# Swaps in a minibinder against a PIN family protein

The target is a bacterial putative toxin-antitoxin system toxin component of the PIN family.

Target sequence: MKAVLDTSVLVSGIFWGGQPLKLLELWKKDEIDLLASESILDEYLRTIHRLAQQANRLDLYRAWALMLPSRLRLVTVKKSFKLCRDHDDDMFIDCAISGKAHYIVTGDRDLLVLKQVMSVRIADVKNFLLLI

Starting binder sequence: SAEKVIIKDLLEQFKIVDKDKRRLYISSLRHLLGEAINKIIVKLNKKNVSKKKSKRYNLEEILKIDSKKGLTKKDEKEIIKELIEEKKKIL

Predicted starting complex, target first:
């Protein structure tokens, strides 16, 4: 199972737990593959850094920054489809299409209303965990 | 640059051979080095501001002076050591 996570899902699992943490646990067990471009990794790291600094938990930032490159599958994005009003969301769609992901997992309603882009399904964390 | 030298050394120490993994690690290591360098600059500014309290130096001026020197070889070795130890903990 190949998936792309938006940033909010990843950081929710890191800092707040719940269903996003369950998803990250499956990933740690190699039950799902998480795909990312370099641009997505860059956004993950900027966001983790900001949240970890606010929480006085820079130890989490360092641990995740060292772990992410060992566990992510790199996708080289060759084409931007420019489908979103917010162009920052395009990188998740572009990565998922280029990497032939099965899912984009997101809490963003603007993405969720699309339901599917080409062969890539768009789901929230709860629905993703029910379907796999 | 000192950044490139440190990253190359860390990739060798981490034994990262895979082309895709190296690209991802380069991205992460640039972020970690940026934070480590910023931590050194902030620590140095707190120390210098305390000593220069009576002279009322501008904090921005202190930052410019220290950032122009770059990383010392001692700083580089300490950063490399800390990152190697941290990677061992996540395995």
């Amino acid at each position: 199972m190949k998936a792309v996570l938006d940033t909010s899902v990843l950081v929710s699992g890191i800092f707040w737990g719940g269903q996003p943490l369950k998803l990250l646990e499956l990933w740690k067990k190699d039950e799902i593959d998480l795909l990312a471009s370099e641009s997505i990794l860059d956004e993950y790291l900027r966001t983790i850094h900001r949240l970890a600094q606010q929480a006085n938990r820079l130890d989490l930032y360092r641990a995740w920054a060292l772990m992410l490159p060992s566990r992510l599958r790199l996708v080289t994005v060759k084409k931007s489809f420019k489908l979103c009003r917010d162009h920052d969301d395009d990188m998740f769609i572009d990565c998922a299409i280029s990497g032939k992901a099965h899912y984009i997992v997101t809490g963003d309603r603007d993405l969720l209303v699309l339901k599917q882009v080409m062969s890539v399904r768009i789901a929230d964390v709860k629905n993703f965990l029910l379907l796999i | 640059s000192a950044e490139k030298v440190i990253i190359k050394d860390l990739l060798e120490q981490f034994k990262i051979v895979d082309k895709d993994k190296r690209r991802l690690y380069i991205s992460s290591l640039r972020h970690l080095l940026g934070e480590a360098i910023n931590k050194i600059i902030v620590k140095l500014n707190k120390k210098n501001v305390s000593k220069k309290k009576s002279k009322r130096y501008n904090l921005e001026e202190i930052l410019k002076i220290d950032s122009k020197k770059g990383l010392t070889k001692k700083d580089e070795k300490e950063i490399i050591k800390e990152l190697i130890e941290e990677k061992k903990k996540i395995l």

All structures here are computed models, and the effects on binding are estimates that no experiment has tested.

## D20F, L32A and L83W

Is predicted binding to the target diminished in the D20F, L32A and L83W variant?

Yes, greatly, and the starting binder remains the parent sequence. In the parent, binder Asp20 rests against target Leu74, binder Leu32 nestles among target Arg62, Ala65 and Leu66, and binder Leu83 just grazes that same Leu66. The variant has no reliably modeled position on the target, so its contacts are unknown. Alanine may leave a hollow where Leu32 sits, but either new aromatic ring could also be responsible.

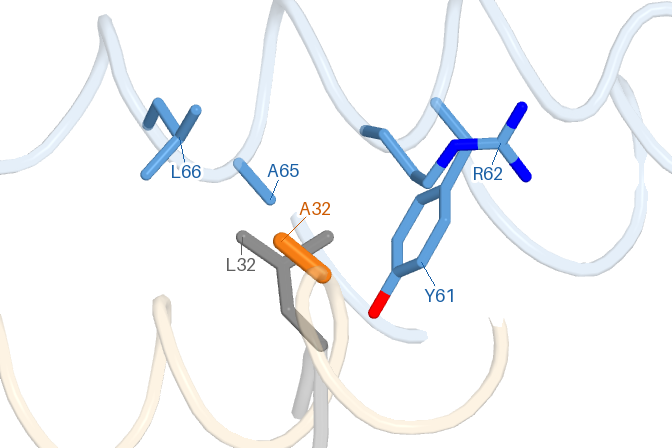
The L32A swap, with the old side chain in gray, the new one in orange, and target Tyr61, Arg62, Ala65 and Leu66 in blue. Throughout, dashed lines are the polar contacts of just the one model drawn; only those that persist from model to model count as bonds in the text.

## R23Y

Does the R23Y variant weaken or strengthen the association of the binder with the target?

It is predicted to weaken it sharply, so the swap is dropped. Arg23, in the binder's second helix, forms a salt bridge with target Glu38, hydrogen-bonds to target Thr76 and lies along target Leu74. No dependable complex emerges with tyrosine. It lacks arginine's positive charge and flexible reach, which this site probably needs.

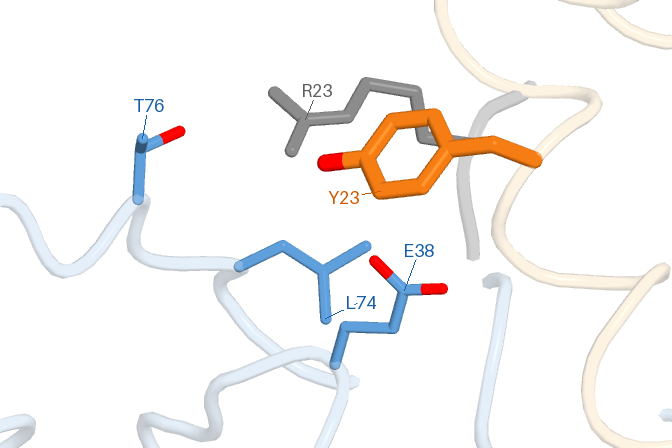
R23Y beside target Glu38, Leu74 and Thr76.

## S27K

How does S27K rate as a change to binding?

Neutral, most likely: predicted binding is about the same, and the parent sequence keeps its serine. Binder Ser27, in the second helix, only skims target Glu38, Leu41 and Leu45. The longer lysine lies against target Leu41 and Asp42 and forms a salt bridge with the latter, while binder Lys21 loses its packing against target Ser70. That loss, or the cost of immobilizing a flexible side chain, may cancel the gain.

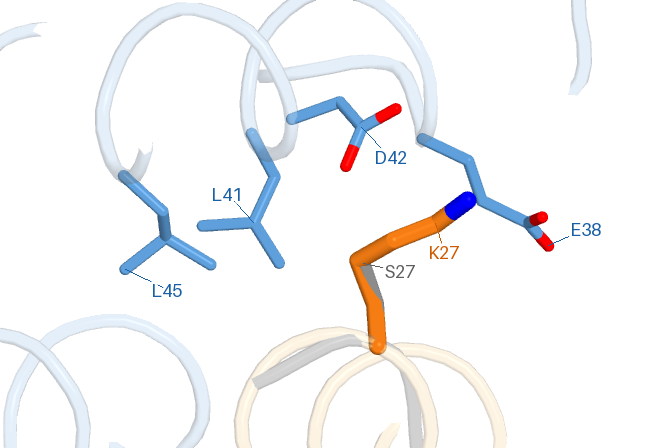
S27K with target Glu38, Leu41, Asp42 and Leu45.

## L32R

Is binding expected to diminish in the L32R variant?

Yes, severely, and leucine stays. Binder Leu32 projects from the second helix toward target Arg62, Ala65 and Leu66, whereas the arginine variant cannot be placed with any certainty. A plausible reason is that the swap pushes a charge into a largely nonpolar patch, next to a target arginine that would repel it.

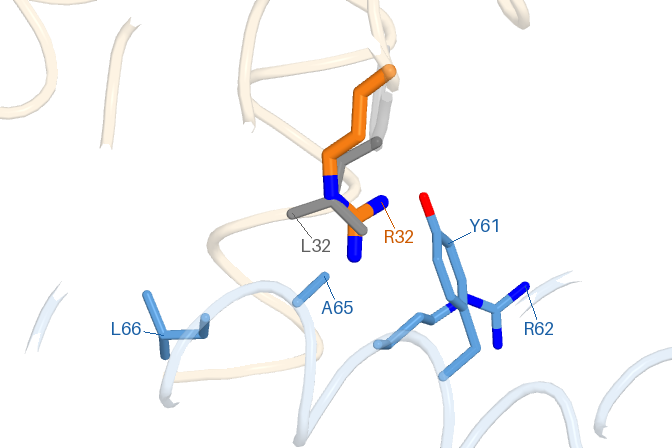
L32R among target Tyr61, Arg62, Ala65 and Leu66.

## L29R, L83F and E86F

Do L29R, L83F and E86F together weaken or strengthen the association?

They weaken it greatly in the prediction, and none is kept. All three binder positions lie near target Leu66: Leu29 of the second helix and Leu83 of the fourth brush it, while Glu86, also in the fourth, sits against it. The variant's binding geometry is unresolved. A new charge and bulky rings might disrupt the fit around this leucine, though their effects cannot be separated.

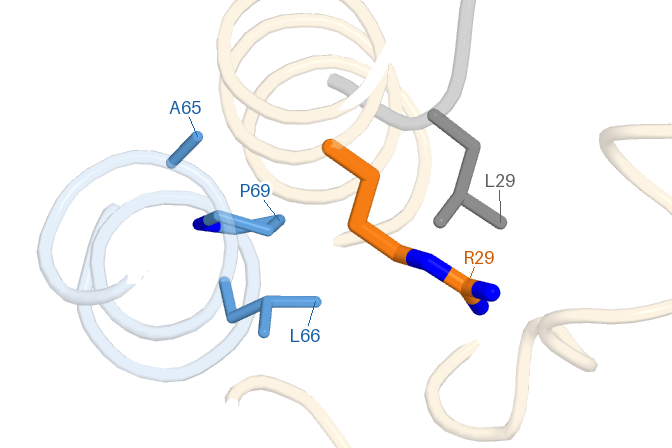
L29R overlaid on the parent's pose, with target Ala65, Leu66 and Pro69.

## F14M

How does F14M rate for binding?

Very harmful, by the computed estimate, so the parent sequence stands. Binder Phe14 reaches from the first helix to target Leu66, and with methionine there is no trustworthy model of the interface. Both side chains are hydrophobic, which suggests that the ring's size or rigidity matters, either for the contact itself or for holding the binder's helices together.

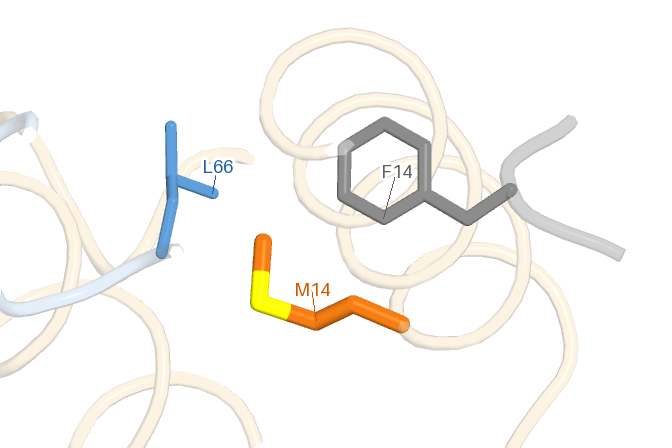
F14M overlaid on the parent's pose, with target Leu66.

## Y25N

Is modeled binding diminished in the Y25N variant?

Yes, by a wide margin, and the swap is discarded. Binder Tyr25, in the second helix, lies over target Pro69 and Ser70, while the variant's placement is uncertain. Aromatic rings pair well with proline, and small, polar asparagine probably cannot supply a comparable surface.

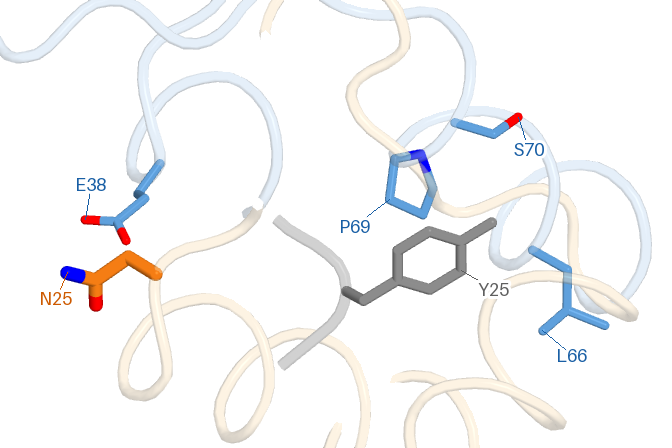
Y25N overlaid on the parent's pose, with target Glu38, Leu66, Pro69 and Ser70.

## K87Y

Does the K87Y variant weaken or strengthen the binder's association with the target?

It is predicted to strengthen it, and this variant becomes the parent sequence. Lys87, in the binder's fourth helix, makes only glancing contact with target Leu66, whereas tyrosine settles against it. Binder Leu32 also gains a contact with target Tyr61. An uncharged ring likely covers the nonpolar Leu66 better than a flexible, charged lysine does.

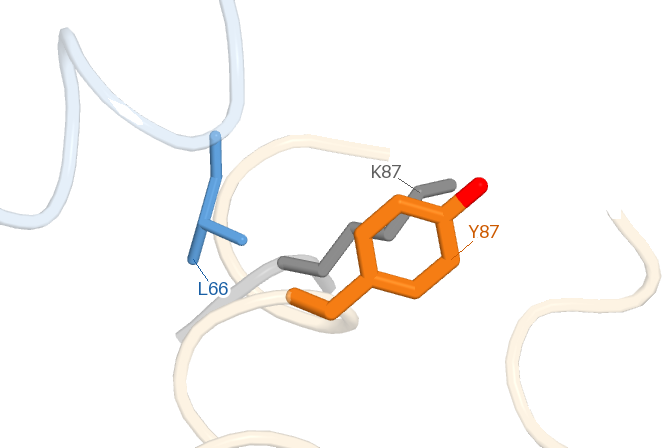
K87Y next to target Leu66.

## R23I, L32G and E35D

How do R23I, L32G and E35D rate as a combined change?

Very harmful to predicted binding, so the K87Y parent is retained. In its second helix, Arg23 engages target Glu38, Leu74 and Thr76, and Leu32 meets target Tyr61, Arg62, Ala65 and Leu66. Binder Glu35 touches target Tyr61 and forms a salt bridge with target Arg62.

The variant yields no credible bound arrangement. Isoleucine removes a charge, glycine removes a side chain and tends to loosen helices, and aspartate shortens an acid's reach. Any of these could contribute.

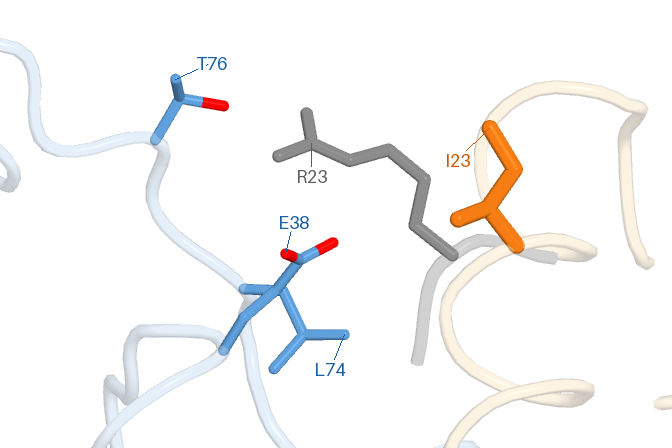
R23I beside target Glu38, Leu74 and Thr76.

## K21Y, Y87F and I90F

Is predicted binding diminished in the K21Y, Y87F and I90F variant?

Yes, steeply, and the parent sequence is unchanged. Binder Lys21, in the second helix, scarcely reaches target Pro69 and Ser70 in this parent. In the binder's fourth helix, Tyr87 covers target Leu66, and Ile90 fits against target Ala63, Leu66 and Met67. The new contacts cannot be established. A ring at position 90 may fit poorly, but the other swaps could share the blame.

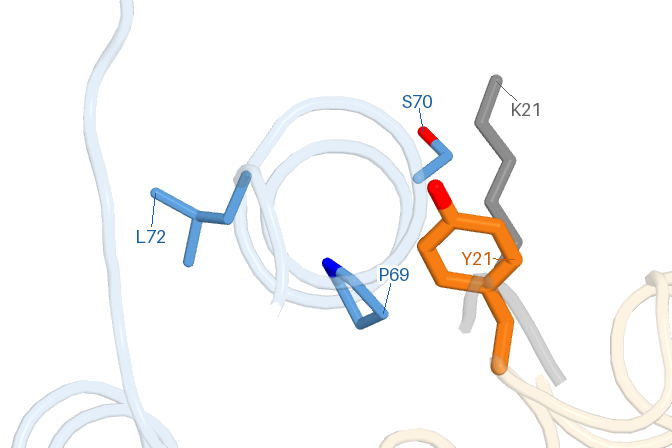
K21Y with target Pro69, Ser70 and Leu72.

## F14E, L32F and K39N

Do F14E, L32F and K39N weaken or strengthen the association?

They are expected to weaken it drastically, and all are set aside. Binder Phe14 and Leu32 both contact target Leu66, while binder Lys39, in the second helix, sits near the likewise positive target Arg62. The variant's modeled interface is too uncertain to read. Asparagine should ease that repulsion, but a charge replacing the Phe14 ring, or extra bulk at position 32, may outweigh any relief.

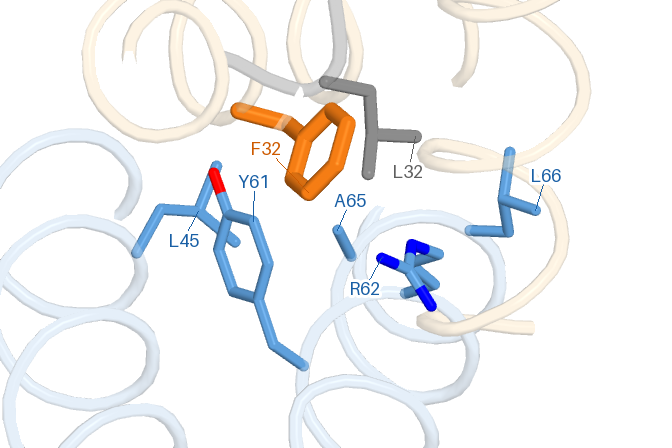
L32F overlaid on the parent's pose, with target Leu45, Tyr61, Arg62, Ala65 and Leu66.

## I90Y

How does I90Y rate as a modification to the binder?

Strongly harmful to modeled binding, so isoleucine is kept. Binder Ile90 occupies a nonpolar patch formed by target Ala63, Leu66 and Met67, and the tyrosine variant finds no well-defined place on the target. The site seems to suit a compact aliphatic side chain better than a long ring with a polar tip.

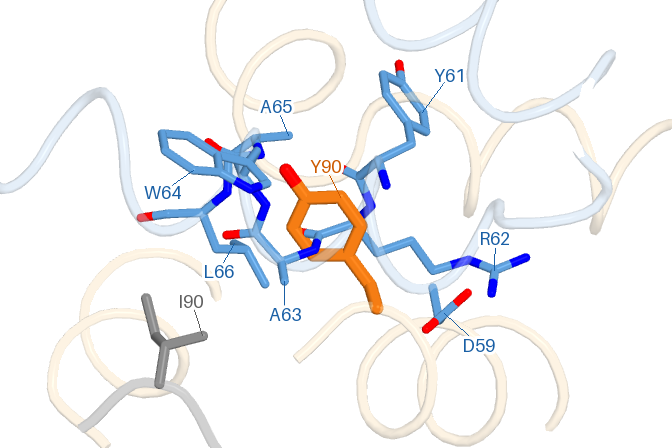
I90Y overlaid on the parent's pose, with target residues including Arg62, Ala63 and Leu66.

## K21L, H31N and Y87F

Is binding predicted to diminish in the K21L, H31N and Y87F variant?

Yes, greatly, and none of the swaps carries forward. His31, in the binder's second helix, hydrogen-bonds to target Asp42, leans on target Asp42 and Leu45, and uses its backbone to hydrogen-bond to target Tyr61. Binder Lys21 has only marginal contact, and binder Tyr87 meets target Leu66. Asparagine may fail to reproduce histidine's reach and packing, but with simultaneous swaps and no reliable complex, the cause stays open.

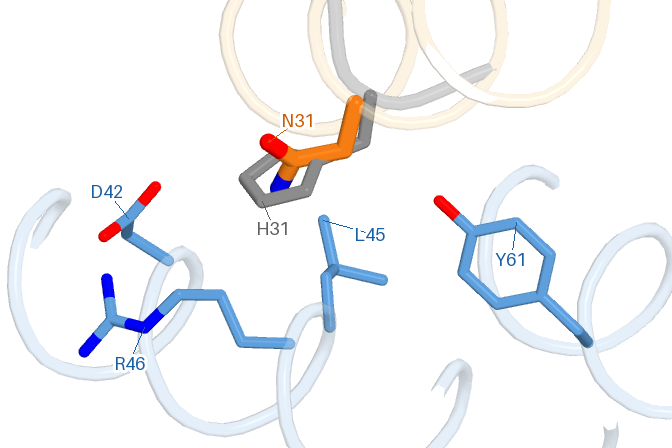
H31N overlaid on the parent's pose, with target Asp42, Leu45, Arg46 and Tyr61.

## Y25F, K39R and N58S

Does the Y25F, K39R and N58S variant weaken or strengthen the association?

It strengthens it in the prediction, and all three swaps join K87Y in the parent sequence. Binder Phe25 keeps the ring against target Pro69 and Ser70 but gives up tyrosine's hydrogen bond to the backbone of target Leu66. Binder Arg39, like the lysine it replaces, holds a positive charge near target Arg62. Binder position 58 lies in a loop and makes no lasting target contact as either asparagine or serine. These contacts do not explain the gain, and no single swap can be credited.

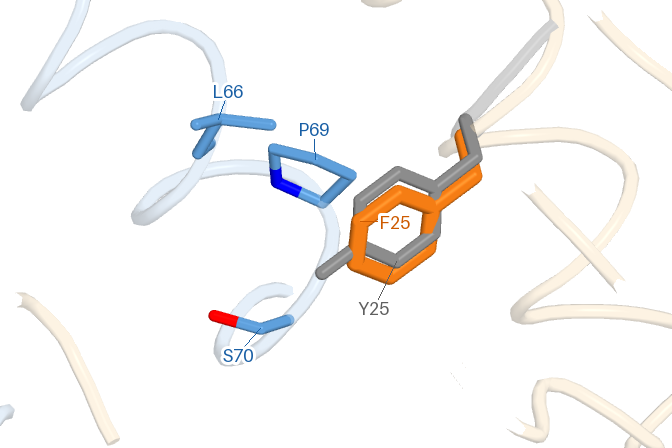
Y25F with target Leu66, Pro69 and Ser70.

## D20S, E35F and Y87F

How do D20S, E35F and Y87F rate together?

Very harmful to computed binding, so the parent sequence stays as it is. Binder Asp20 adjoins target Leu74, binder Tyr87 covers target Leu66, and binder Glu35 lies against target Tyr61 while pairing with the charge of target Arg62. How the variant would sit is unclear. Phenylalanine at position 35 cannot form that salt bridge, which is one possible cause, though this swap is not tested alone.

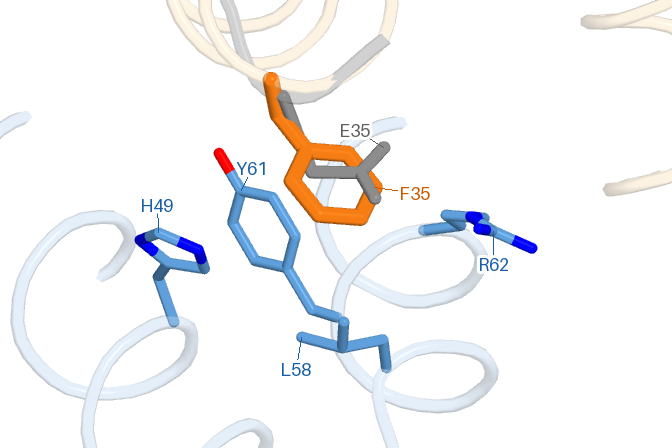
E35F with target His49, Leu58, Tyr61 and Arg62.

## Q13I, F25Y and I90G

Is predicted binding diminished in the Q13I, F25Y and I90G variant?

Yes, severely, and the swaps are not adopted. Binder Gln13, in the first helix, has no consistent target contact, binder Phe25 lies over target Pro69 and Ser70, and binder Ile90 meets target Leu66 and Met67. The variant gives no dependable interface. Since earlier parents tolerate Tyr25, suspicion falls more on losing the Ile90 side chain, although Q13I could also matter.

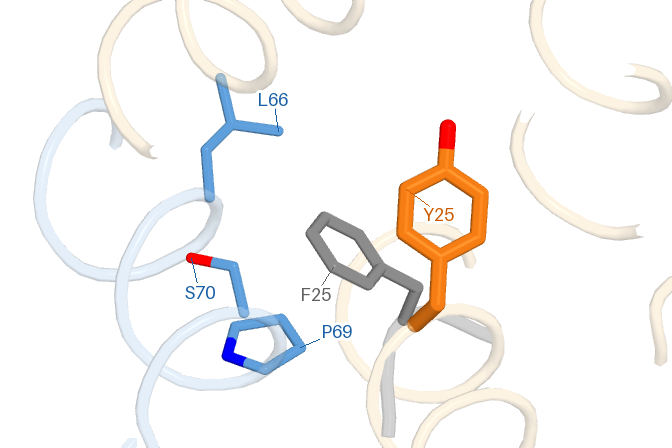
F25Y with target Leu66, Pro69 and Ser70.

## The resulting binder

Which design comes out best overall?

The one carrying Y25F, K39R, N58S and K87Y. It is predicted to bind better than the starting binder, and its interface is modeled with confidence.

Final binder sequence: SAEKVIIKDLLEQFKIVDKDKRRLFISSLRHLLGEAINRIIVKLNKKNVSKKKSKRYSLEEILKIDSKKGLTKKDEKEIIKELIEEYKKIL

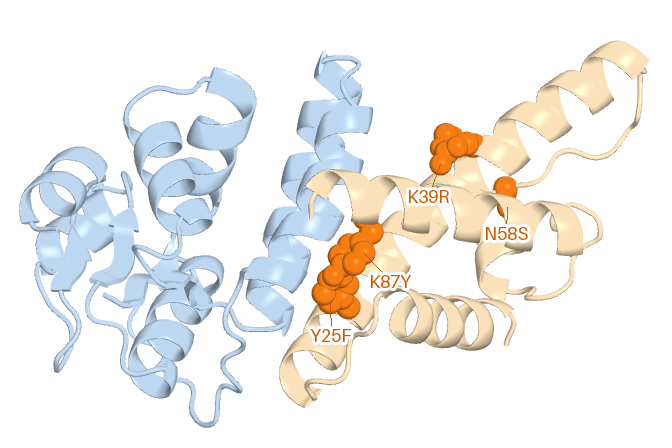
The whole final complex, with the target in pale blue, the binder in pale orange and the side chains that differ from the start as orange spheres.

What does this target want from a binder?

The predictions favor close-fitting hydrophobic cover around target Leu66, supplied by binder Phe14, Leu32, Tyr87 and Ile90. Of the retained swaps, only K87Y shows a benefit on its own. They also favor an aromatic ring at binder position 25, over target Pro69 and Ser70, where the hydroxyl appears dispensable, and arginine at binder position 23, facing target Glu38 and Thr76.

The rest of the binder's second helix adds support: Leu24 against target Leu41, Pro69, Leu72 and Leu74, Ser28 hydrogen-bonded to the backbone of target Ala65, His31 to target Asp42, and Glu35 paired with target Arg62. None of these is swapped alone, so their individual importance is less certain.

The predictions argue against a positive charge at binder position 32, tyrosine at 23 or 90, and losing the ring at 14 or 25. Even a hydrophobic replacement can be costly, as with F14M, and an added salt bridge need not help, as with S27K. What they favor is a side chain that matches both the shape and the chemistry of its site.